The target was a phosphocarrier protein from Eggerthellaceae. Its site comprised two helical stretches, a short piece of strand and an adjoining loop.

Target sequence: MFSEKVTLVNPQGFHMRPASLIVAEVGKHDATVTIVRDGNEIPGNSLMAMMAAGIKCGEEIEIRAEGPEEEAAGRAIVDFIASGMGD

Starting antibody Fv: VH: EVKLVESGGGLVKPGGSLKLSCAASGFNFGEHLMSWVRQTPEKRLEWVVSIILGVTWDYLDSVKGRFTVSRDNARNILYLQMTSLRSEDTAMYFCARLPLSVKPDLFFMDVWGAGTSVTVSS VL: DVLMTQTPLSLPVSLGDQASISCRSSQTLEHPLFLPLLDWFLQKPGQSPKLLIYKASKRFSGVPDRFSGSGSGTDFTLKISRVEAEDLGVYYCFQLLHDPFTFGGGTKLEIK

Predicted complex (target, then binder):
Amino acid sequence: MFSEKVTLVNPQGFHMRPASLIVAEVGKHDATVTIVRDGNEIPGNSLMAMMAAGIKCGEEIEIRAEGPEEEAAGRAIVDFIASGMGD
Amino acid sequence: EVKLVESGGGLVKPGGSLKLSCAASGFNFGEHLMSWVRQTPEKRLEWVVSIILGVTWDYLDSVKGRFTVSRDNARNILYLQMTSLRSEDTAMYFCARLPLSVKPDLFFMDVWGAGTSVTVSS
Amino acid sequence: DVLMTQTPLSLPVSLGDQASISCRSSQTLEHPLFLPLLDWFLQKPGQSPKLLIYKASKRFSGVPDRFSGSGSGTDFTLKISRVEAEDLGVYYCFQLLHDPFTFGGGTKLEIK
């Protein structure tokens, strides 16, 4: 299982644009990706759950990935978030 | 004024094709999730497909492989290419917008067009 | 797919009555981090659907306070405290937590 913590650095946090890019990236991999915030799990393939969780700039979250491509999936998502999600 | 106007509907025989258009104005079209929603003659509403940034959310199972959503952000037009049409595809087709939002409270389709009618009949 | 079951299918009322419409989902819409992603729409004759309530209980801008939404888990309710003529039409619930997003079958609010 891939597991790594990452902090959001973009001012708007998770909004529809970066959330949709995360869902798209997760879909490219044979792995189940989960975002964990304050011990609560958010499916990495659910745009609306990510938006509804309201994760903001400066928050630290954990990215979990499990499956044949867990390392590639987890790395891609962590790096995207750490880079500011294209903002 | 935010506005969505559908066009391209009509009468078509089973197995035929149609391409629907939805012209958008009054907002930053390329940054919104856009959806096609249809209403059957029995008044059931069915979410068909959504698209944002060229990424397609899953299609309604019964239309997978037959319908293709696309968007032209330069012209602010959403499309639905329909092929291999069946009588069950007879419906009013609406395009709808979800607001672009950084606020967790805005999870709804806030703007709908008036719809364009598709009839699939022998 | 999440099945959204609305009851009743038809609700005859007199103007000024209280009306109550139920929506039940086949899977929970609850999550620890957010309110249920459950919307209510009204479709008046000859019109496209119009949003009334989102997140189960929040009124959309411009919606009169005689409309209220409530519920949790799998059971949700829309109430109209005093029905007016402009409230007649078909009400739909809609969930957008689980893919694919799904609508209830509709409840027609009509005059007795």
């Amino acid at each position: 299982m891939f597991s790594e913590k990452v902090t959001l650095v973009n001012p708007q946090g998770f909004h529809m644009r970066p959330a949709s890019l995360i869902v798209a990236e997760v879909g490219k991999h044979d792995a189940t990706v989960t975002i964990v915030r304050d011990g609560n799990e958010i499916p990495g393939n659910s745009l609306m759950a990510m938006m509804a969780a309201g994760i903001k700039c400066g928050e630290e979250i954990e990215i979990r990935a499990e499956g044949p491509e867990e390392e590639a999936a987890g790395r891609a998502i962590v790096d995207f978030i750490a880079s500011g999600m294209g903002d | 004024e935010v506005k969505l106007v559908e066009s391209g509907g009509g009468l078509v025989k089973p197995g035929g094709s149609l391409k629907l258009s939805c012209a958008a104005s009054g907002f930053n079209f390329g940054e919104h999730l856009m959806s096609w929603v249809r209403q059957t003659p029995e008044k059931r509403l069915e979410w068909v497909v959504s698209i944002i940034l060229g990424v397609t959310w899953d299609y309604l199972d019964s239309v997978k492989g037959r319908f293709t959503v696309s968007r032209d952000n330069a012209r602010n037009i959403l499309y639905l290419q329909m092929t291999s049409l069946r009588s069950e595809d007879t419906a009013m087709y609406f395009c709808a917008r979800l607001p672009l939002s950084v606020k967790p409270d805005l999870f709804f389709m806030d703007v709908w067009g008036a719809g364009t009618s598709v009839t699939v009949s022998s | 797919d999440v099945l959204m079951t609305q009851t009743p299918l038809s609700l005859p009322v007199s103007l000024g009555d209280q009306a109550s419409i139920s929506c039940r989902s086949s899977q929970t819409l609850e999550h620890p981090l957010f309110l249920p992603l459950l919307d209510w729409f009204l479709q008046k004759p000859g019109q496209s659907p119009k949003l009334l309530i989102y997140k189960a209980s929040k009124r959309f801008s411009g919606v009169p306070d005689r409309f209220s939404g409530s519920g949790s888990g799998t059971d949700f309710t829309l109430k109209i405290s005093r029905v007016e003529a402009e409230d007649l039409g078909v009400y739909y619930c809609f969930q957008l937590l689980h893919d694919p997003f799904t609508f209830g079958g509709g409840t027609k609010l009509e005059i007795k």

All structures and outcomes reported here were computed from a model, and remain plausible predictions that no measurement has checked. Antibody residues are labelled heavy or light and numbered sequentially along each chain; residues without a chain label belong to the target. Each mutant was built on, and compared with, the best design so far, called the incumbent.

The first mutant combined heavy L33→F, heavy I52→L, light L97→R and light F101→L. Heavy L33 had grazed M16, L47 and M48, heavy I52 had rested on M16, light L97 on A49, and light F101 on M48. Predicted binding was greatly reduced. No reliable placement on the target emerged, so the loss could not be traced to any one mutation.

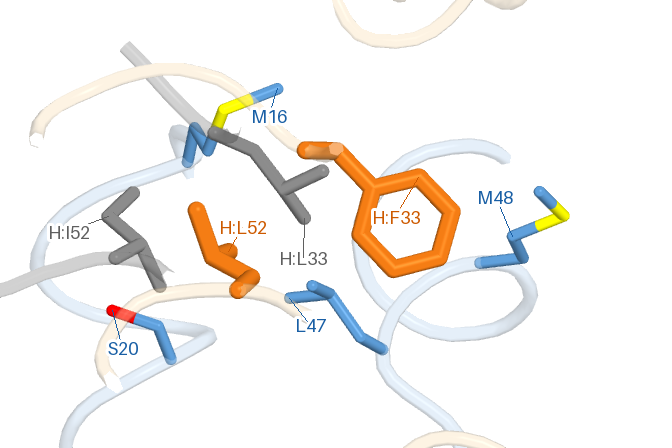
Heavy L33→F and heavy I52→L near M16, L47 and M48, with old side chains gray, new ones orange and target residues blue. Dashes in these pictures mark polar contacts in a single prediction; the description keeps to bonds found in a majority of the models.

The next mutant carried heavy L33→R, heavy F107→Y, light L33→I and light L96→F. Heavy F107 had packed against M48, M51 and A52, and light L33 against R37, N40, I42 and A53, while the other two made only glancing contact around M48. It scored far below the starting design. Its pose was too uncertain to interpret, although adding charge and polarity near a nonpolar patch may have contributed.

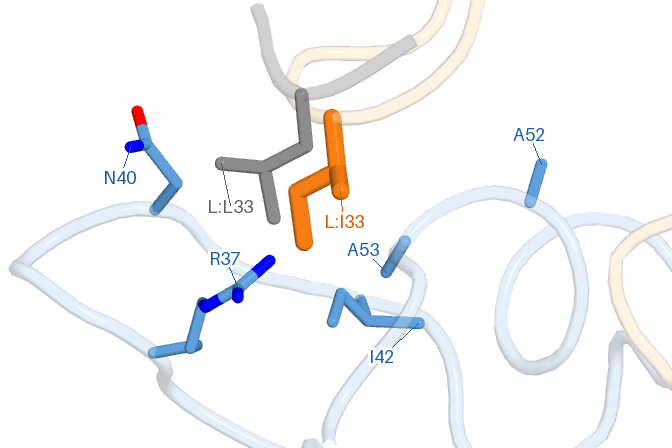
Light L33→I, overlaid on the incumbent's pose, with R37, N40, I42, A52 and A53.

Heavy L53→E came with light E30→T, light H98→L and light D99→I. Heavy L53 had lain against R17, light D99 had brushed N45, and the others had no lasting contact. This mutant was a better predicted binder and became the incumbent. Heavy E53 formed a salt bridge and a backbone hydrogen bond with R17. In CDR-L3, light L98 packed against P43 and N45, while light I99 touched V23 and hydrogen-bonded to N45 through its backbone. Light T30 made no steady contact. The pose shifted, bringing heavy V55 onto S20 and L21 and taking heavy F107 off M51 and A52. Charge pairing and a better seated CDR-L3 were both plausible causes, but neither was isolated.

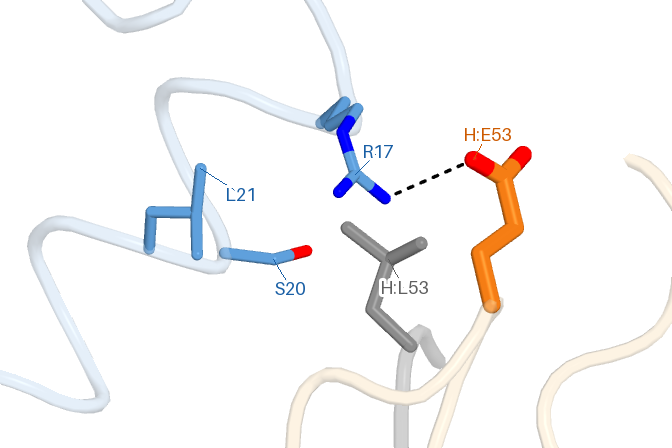
Heavy L53→E with R17, S20 and L21.

Light L97→N altered a residue that now made a backbone hydrogen bond to S46. The calculation strongly disfavored it. The bond survived and light L98 gained contact with S46, so the contacts did not explain the loss. The nonpolar leucine may have supported the loop in a way that an amide could not.

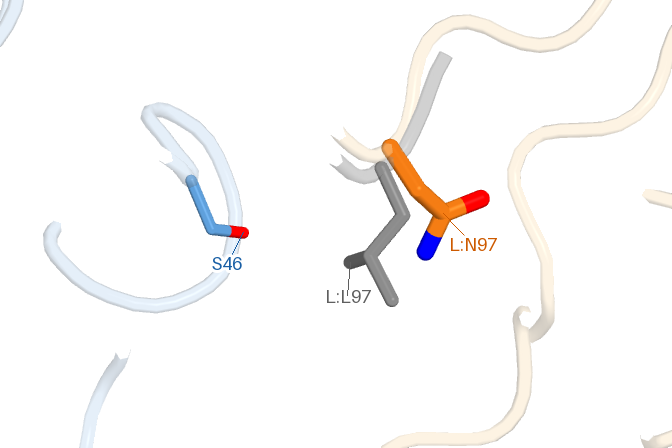
Light L97→N beside S46.

Heavy F107→L replaced a CDR-H3 ring that lay against M48. The result was a poorer predicted binder. Leucine lost that packing and only grazed L47, suggesting that the ring's reach and broad face were useful for covering the methionine.

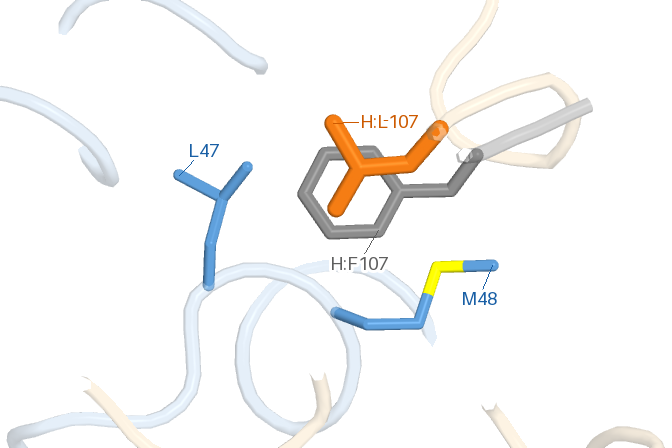
Heavy F107→L with L47 and M48.

Light H31→F changed a CDR-L1 residue resting on A49. Predicted binding was improved, and the mutation was kept. Phenylalanine touched the same alanine, so the gain probably came from placing a less polar side chain against its methyl group.

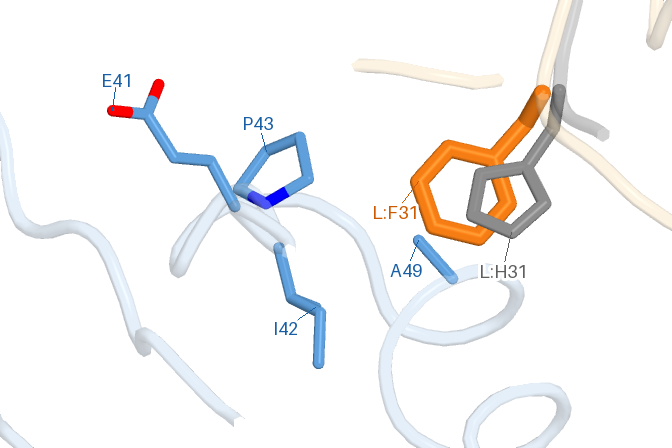
Light H31→F with E41, I42, P43 and A49.

Heavy W57→L reduced the size of a CDR-H2 side chain that spanned S20, V23 and L47. The mutant was expected to be a much stronger binder and became the incumbent. Leucine kept S20 and V23 but gave up L47; elsewhere, heavy E53 reached M16 and light I99 left V23. The smaller residue may have let the loop settle more comfortably against the helix, though the contacts alone did not account for so large a gain.

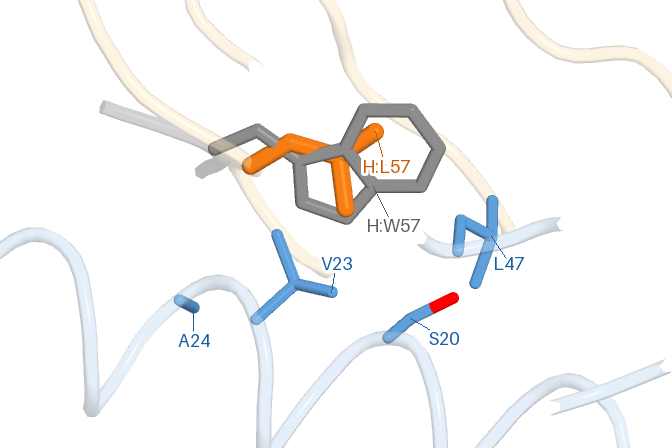
Heavy W57→L with S20, V23, A24 and L47.

Light L97→D put a charge at the position whose backbone bonded to S46. It scored far below the incumbent. Aspartate kept that bond and added another to S46, but light F34 lost its packing against M48 and A49. The new bond probably could not repay the cost of taking a carboxylate out of water and disturbing nonpolar packing.

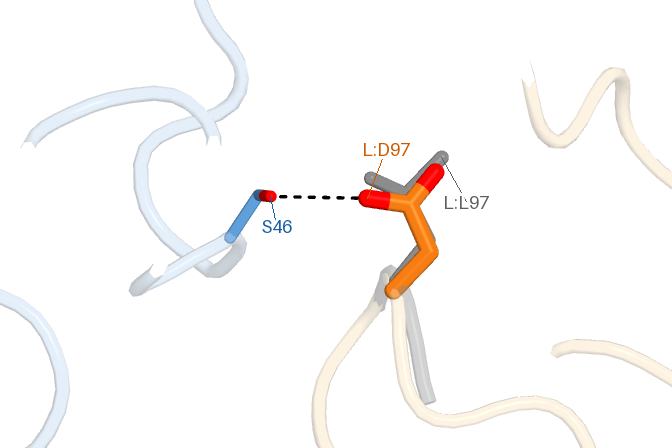
Light L97→D beside S46.

Heavy G54→D added a side chain where there had been no persistent target contact. Predicted binding was essentially unchanged, and glycine was retained. Both heavy D54 and heavy E53 formed salt bridges with R17, but heavy E53 lost its M16 packing and its backbone bond to R17. The gains and losses appeared to cancel.

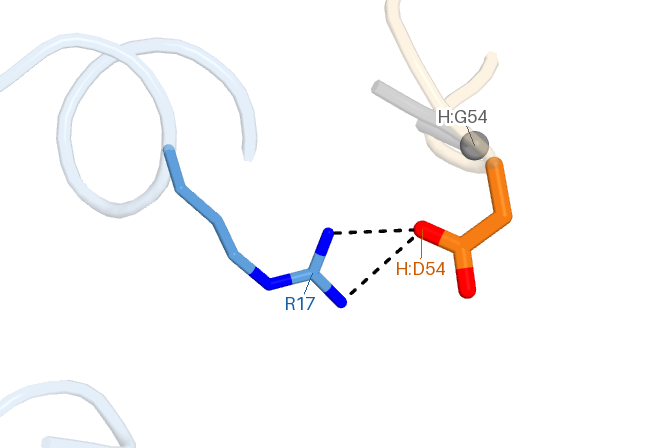
Heavy G54→D beside R17.

Heavy T56→L changed a residue that only skimmed A24. The calculation disfavored it. Leucine engaged A24 no better, and heavy E53 came off M16. The added nonpolar surface probably found nothing to bury itself against.

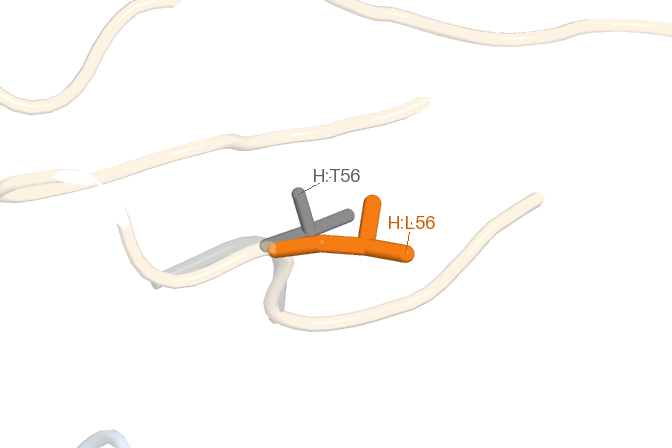
Heavy T56→L, with no target residue near enough to be drawn.

Light F31→M exchanged a ring that by then touched I42, P43 and A49 for a flexible chain. The mutant scored about level with the incumbent, which stayed in place. Methionine held only P43, and heavy E53 lost M16. That so little changed suggested nonpolar character mattered more here than aromaticity.

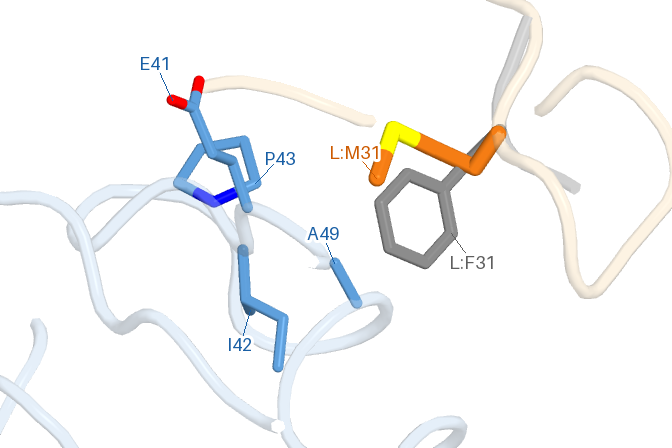
Light F31→M with E41, I42, P43 and A49.

Light I99→P altered the residue whose backbone was hydrogen-bonded to N45. The mutant was expected to be a much weaker binder. Proline touched N45 but made no hydrogen bonds with it, and the pose shifted, pulling heavy V55 off L21 and heavy L57 off V23 despite new contacts elsewhere. Proline lacks a backbone NH and restricts loop shape, either of which could have broken the pairing.

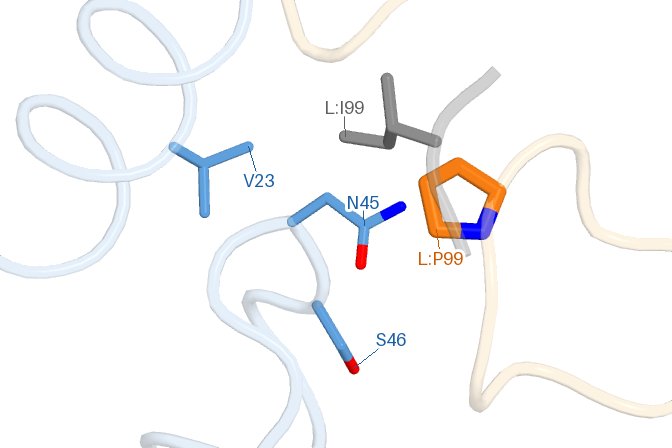
Light I99→P with V23, N45 and S46.

Heavy I52→R replaced a side chain packed against M16. Predicted binding was reduced. Arginine still reached M16, but heavy E53 lost both that methionine and its backbone bond to R17, and light L33 left A52. A long, positive side chain was probably ill suited to a nonpolar spot next to R17.

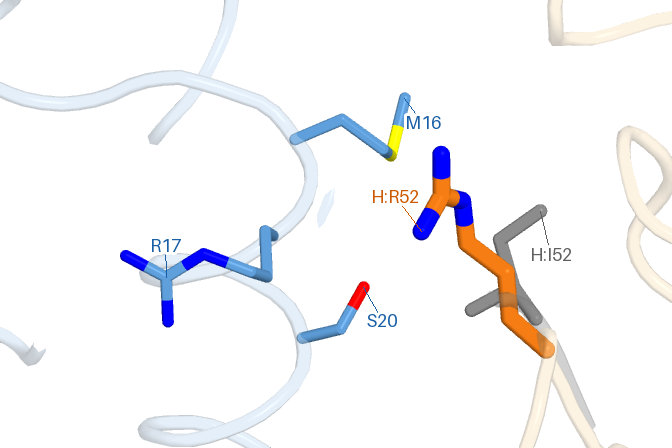
Heavy I52→R with M16, R17 and S20.

Light L97→A trimmed the residue bonded to S46 down to a methyl side chain. It scored below the incumbent, a milder loss than with asparagine or aspartate. The backbone bond again persisted, while light I99 gained V23 and heavy E53 lost M16. Together these substitutions suggested that removing leucine's bulk was costly and that introducing polarity cost more.

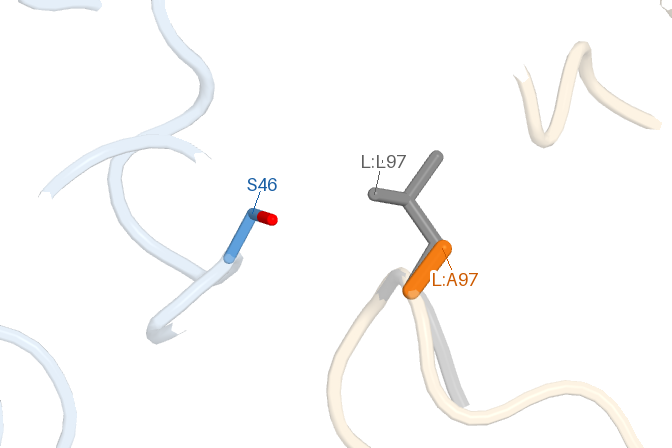
Light L97→A beside S46.

Another mutant joined heavy T56→W, heavy D58→Q, heavy F107→I and light L97→H. The original residues had, respectively, brushed A24, brushed G27, packed against M48 and bonded to S46. It was a far poorer predicted binder, with no dependable pose. The changes at heavy F107 and light L97 were reasonable suspects given the earlier single mutations, but their effects could not be separated.

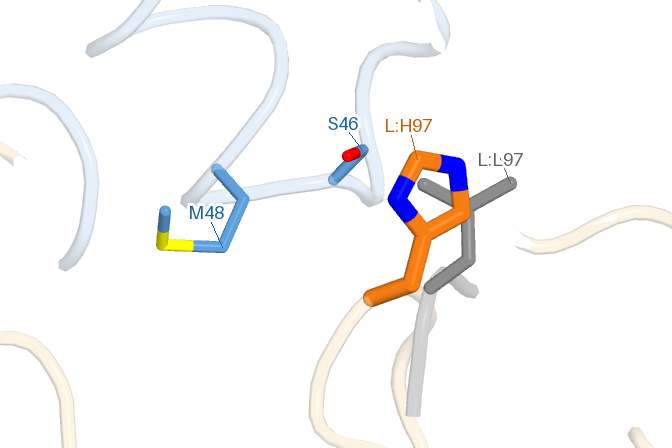
Light L97→H with S46 and M48.

Heavy D58→Y was combined with light F31→M, light L37→F and light I99→N. Heavy D58 had grazed G27, light F31 had covered I42, P43 and A49, light L37 had met M48, and light I99 had bonded to N45. Predicted binding was sharply reduced. Heavy Y58 found no stable contact and light M31 kept only A49, while light F37 stayed on M48 and light N99 preserved the N45 bonds and touched V23. Losses elsewhere included light L33 on A52 and light F34 on M48. Since light F31→M alone had been neutral, the other mutations or their combination were probably responsible, perhaps by unsettling CDR-L1.

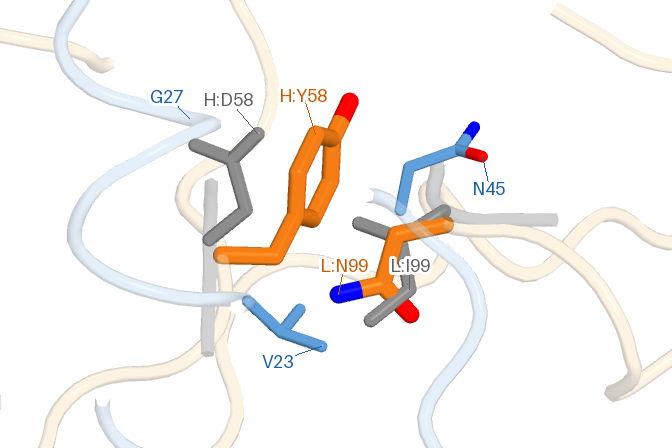
Light I99→N and heavy D58→Y with V23, G27 and N45.

The best design was therefore the incumbent established by heavy W57→L, which also carried heavy L53→E, light E30→T, light H31→F, light H98→L and light D99→I. It was a far better predicted binder than the start, and its interface was modelled with confidence.

Final sequence: VH: EVKLVESGGGLVKPGGSLKLSCAASGFNFGEHLMSWVRQTPEKRLEWVVSIIEGVTLDYLDSVKGRFTVSRDNARNILYLQMTSLRSEDTAMYFCARLPLSVKPDLFFMDVWGAGTSVTVSS VL: DVLMTQTPLSLPVSLGDQASISCRSSQTLTFPLFLPLLDWFLQKPGQSPKLLIYKASKRFSGVPDRFSGSGSGTDFTLKISRVEAEDLGVYYCFQLLLIPFTFGGGTKLEIK

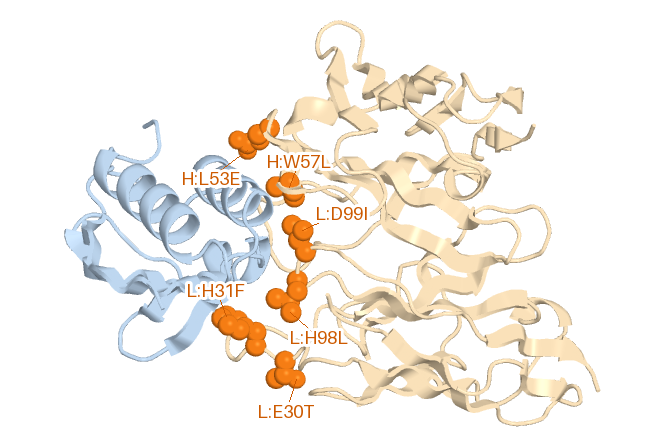
The whole final complex, with the target pale blue, the antibody pale orange and side chains that differ from the start as orange spheres.

Overall, the predictions favored a largely nonpolar interface secured by backbone hydrogen bonds. Along the helix from M16 to V23, they favored aliphatic residues at heavy I52, heavy V55 and heavy L57, with leucine much preferred to tryptophan at the last of these. Heavy E53 fitted beside R17, although its contribution was never isolated. M48 was surrounded by heavy P104, heavy F107, light F34 and light L37, with the ring at heavy F107 preferred to leucine. Near P43 and A49, light position 31 accepted phenylalanine or methionine. In CDR-L3, the favored arrangement had light L97 at S46, light L98 against P43 and N45, and a backbone at light position 99 able to pair with N45.

The calculation argued against polar or very small residues at light position 97, proline at light 99, arginine at heavy 52 and leucine at heavy 56. Extra salt bridges or hydrogen bonds brought no predicted benefit when existing packing was lost in exchange.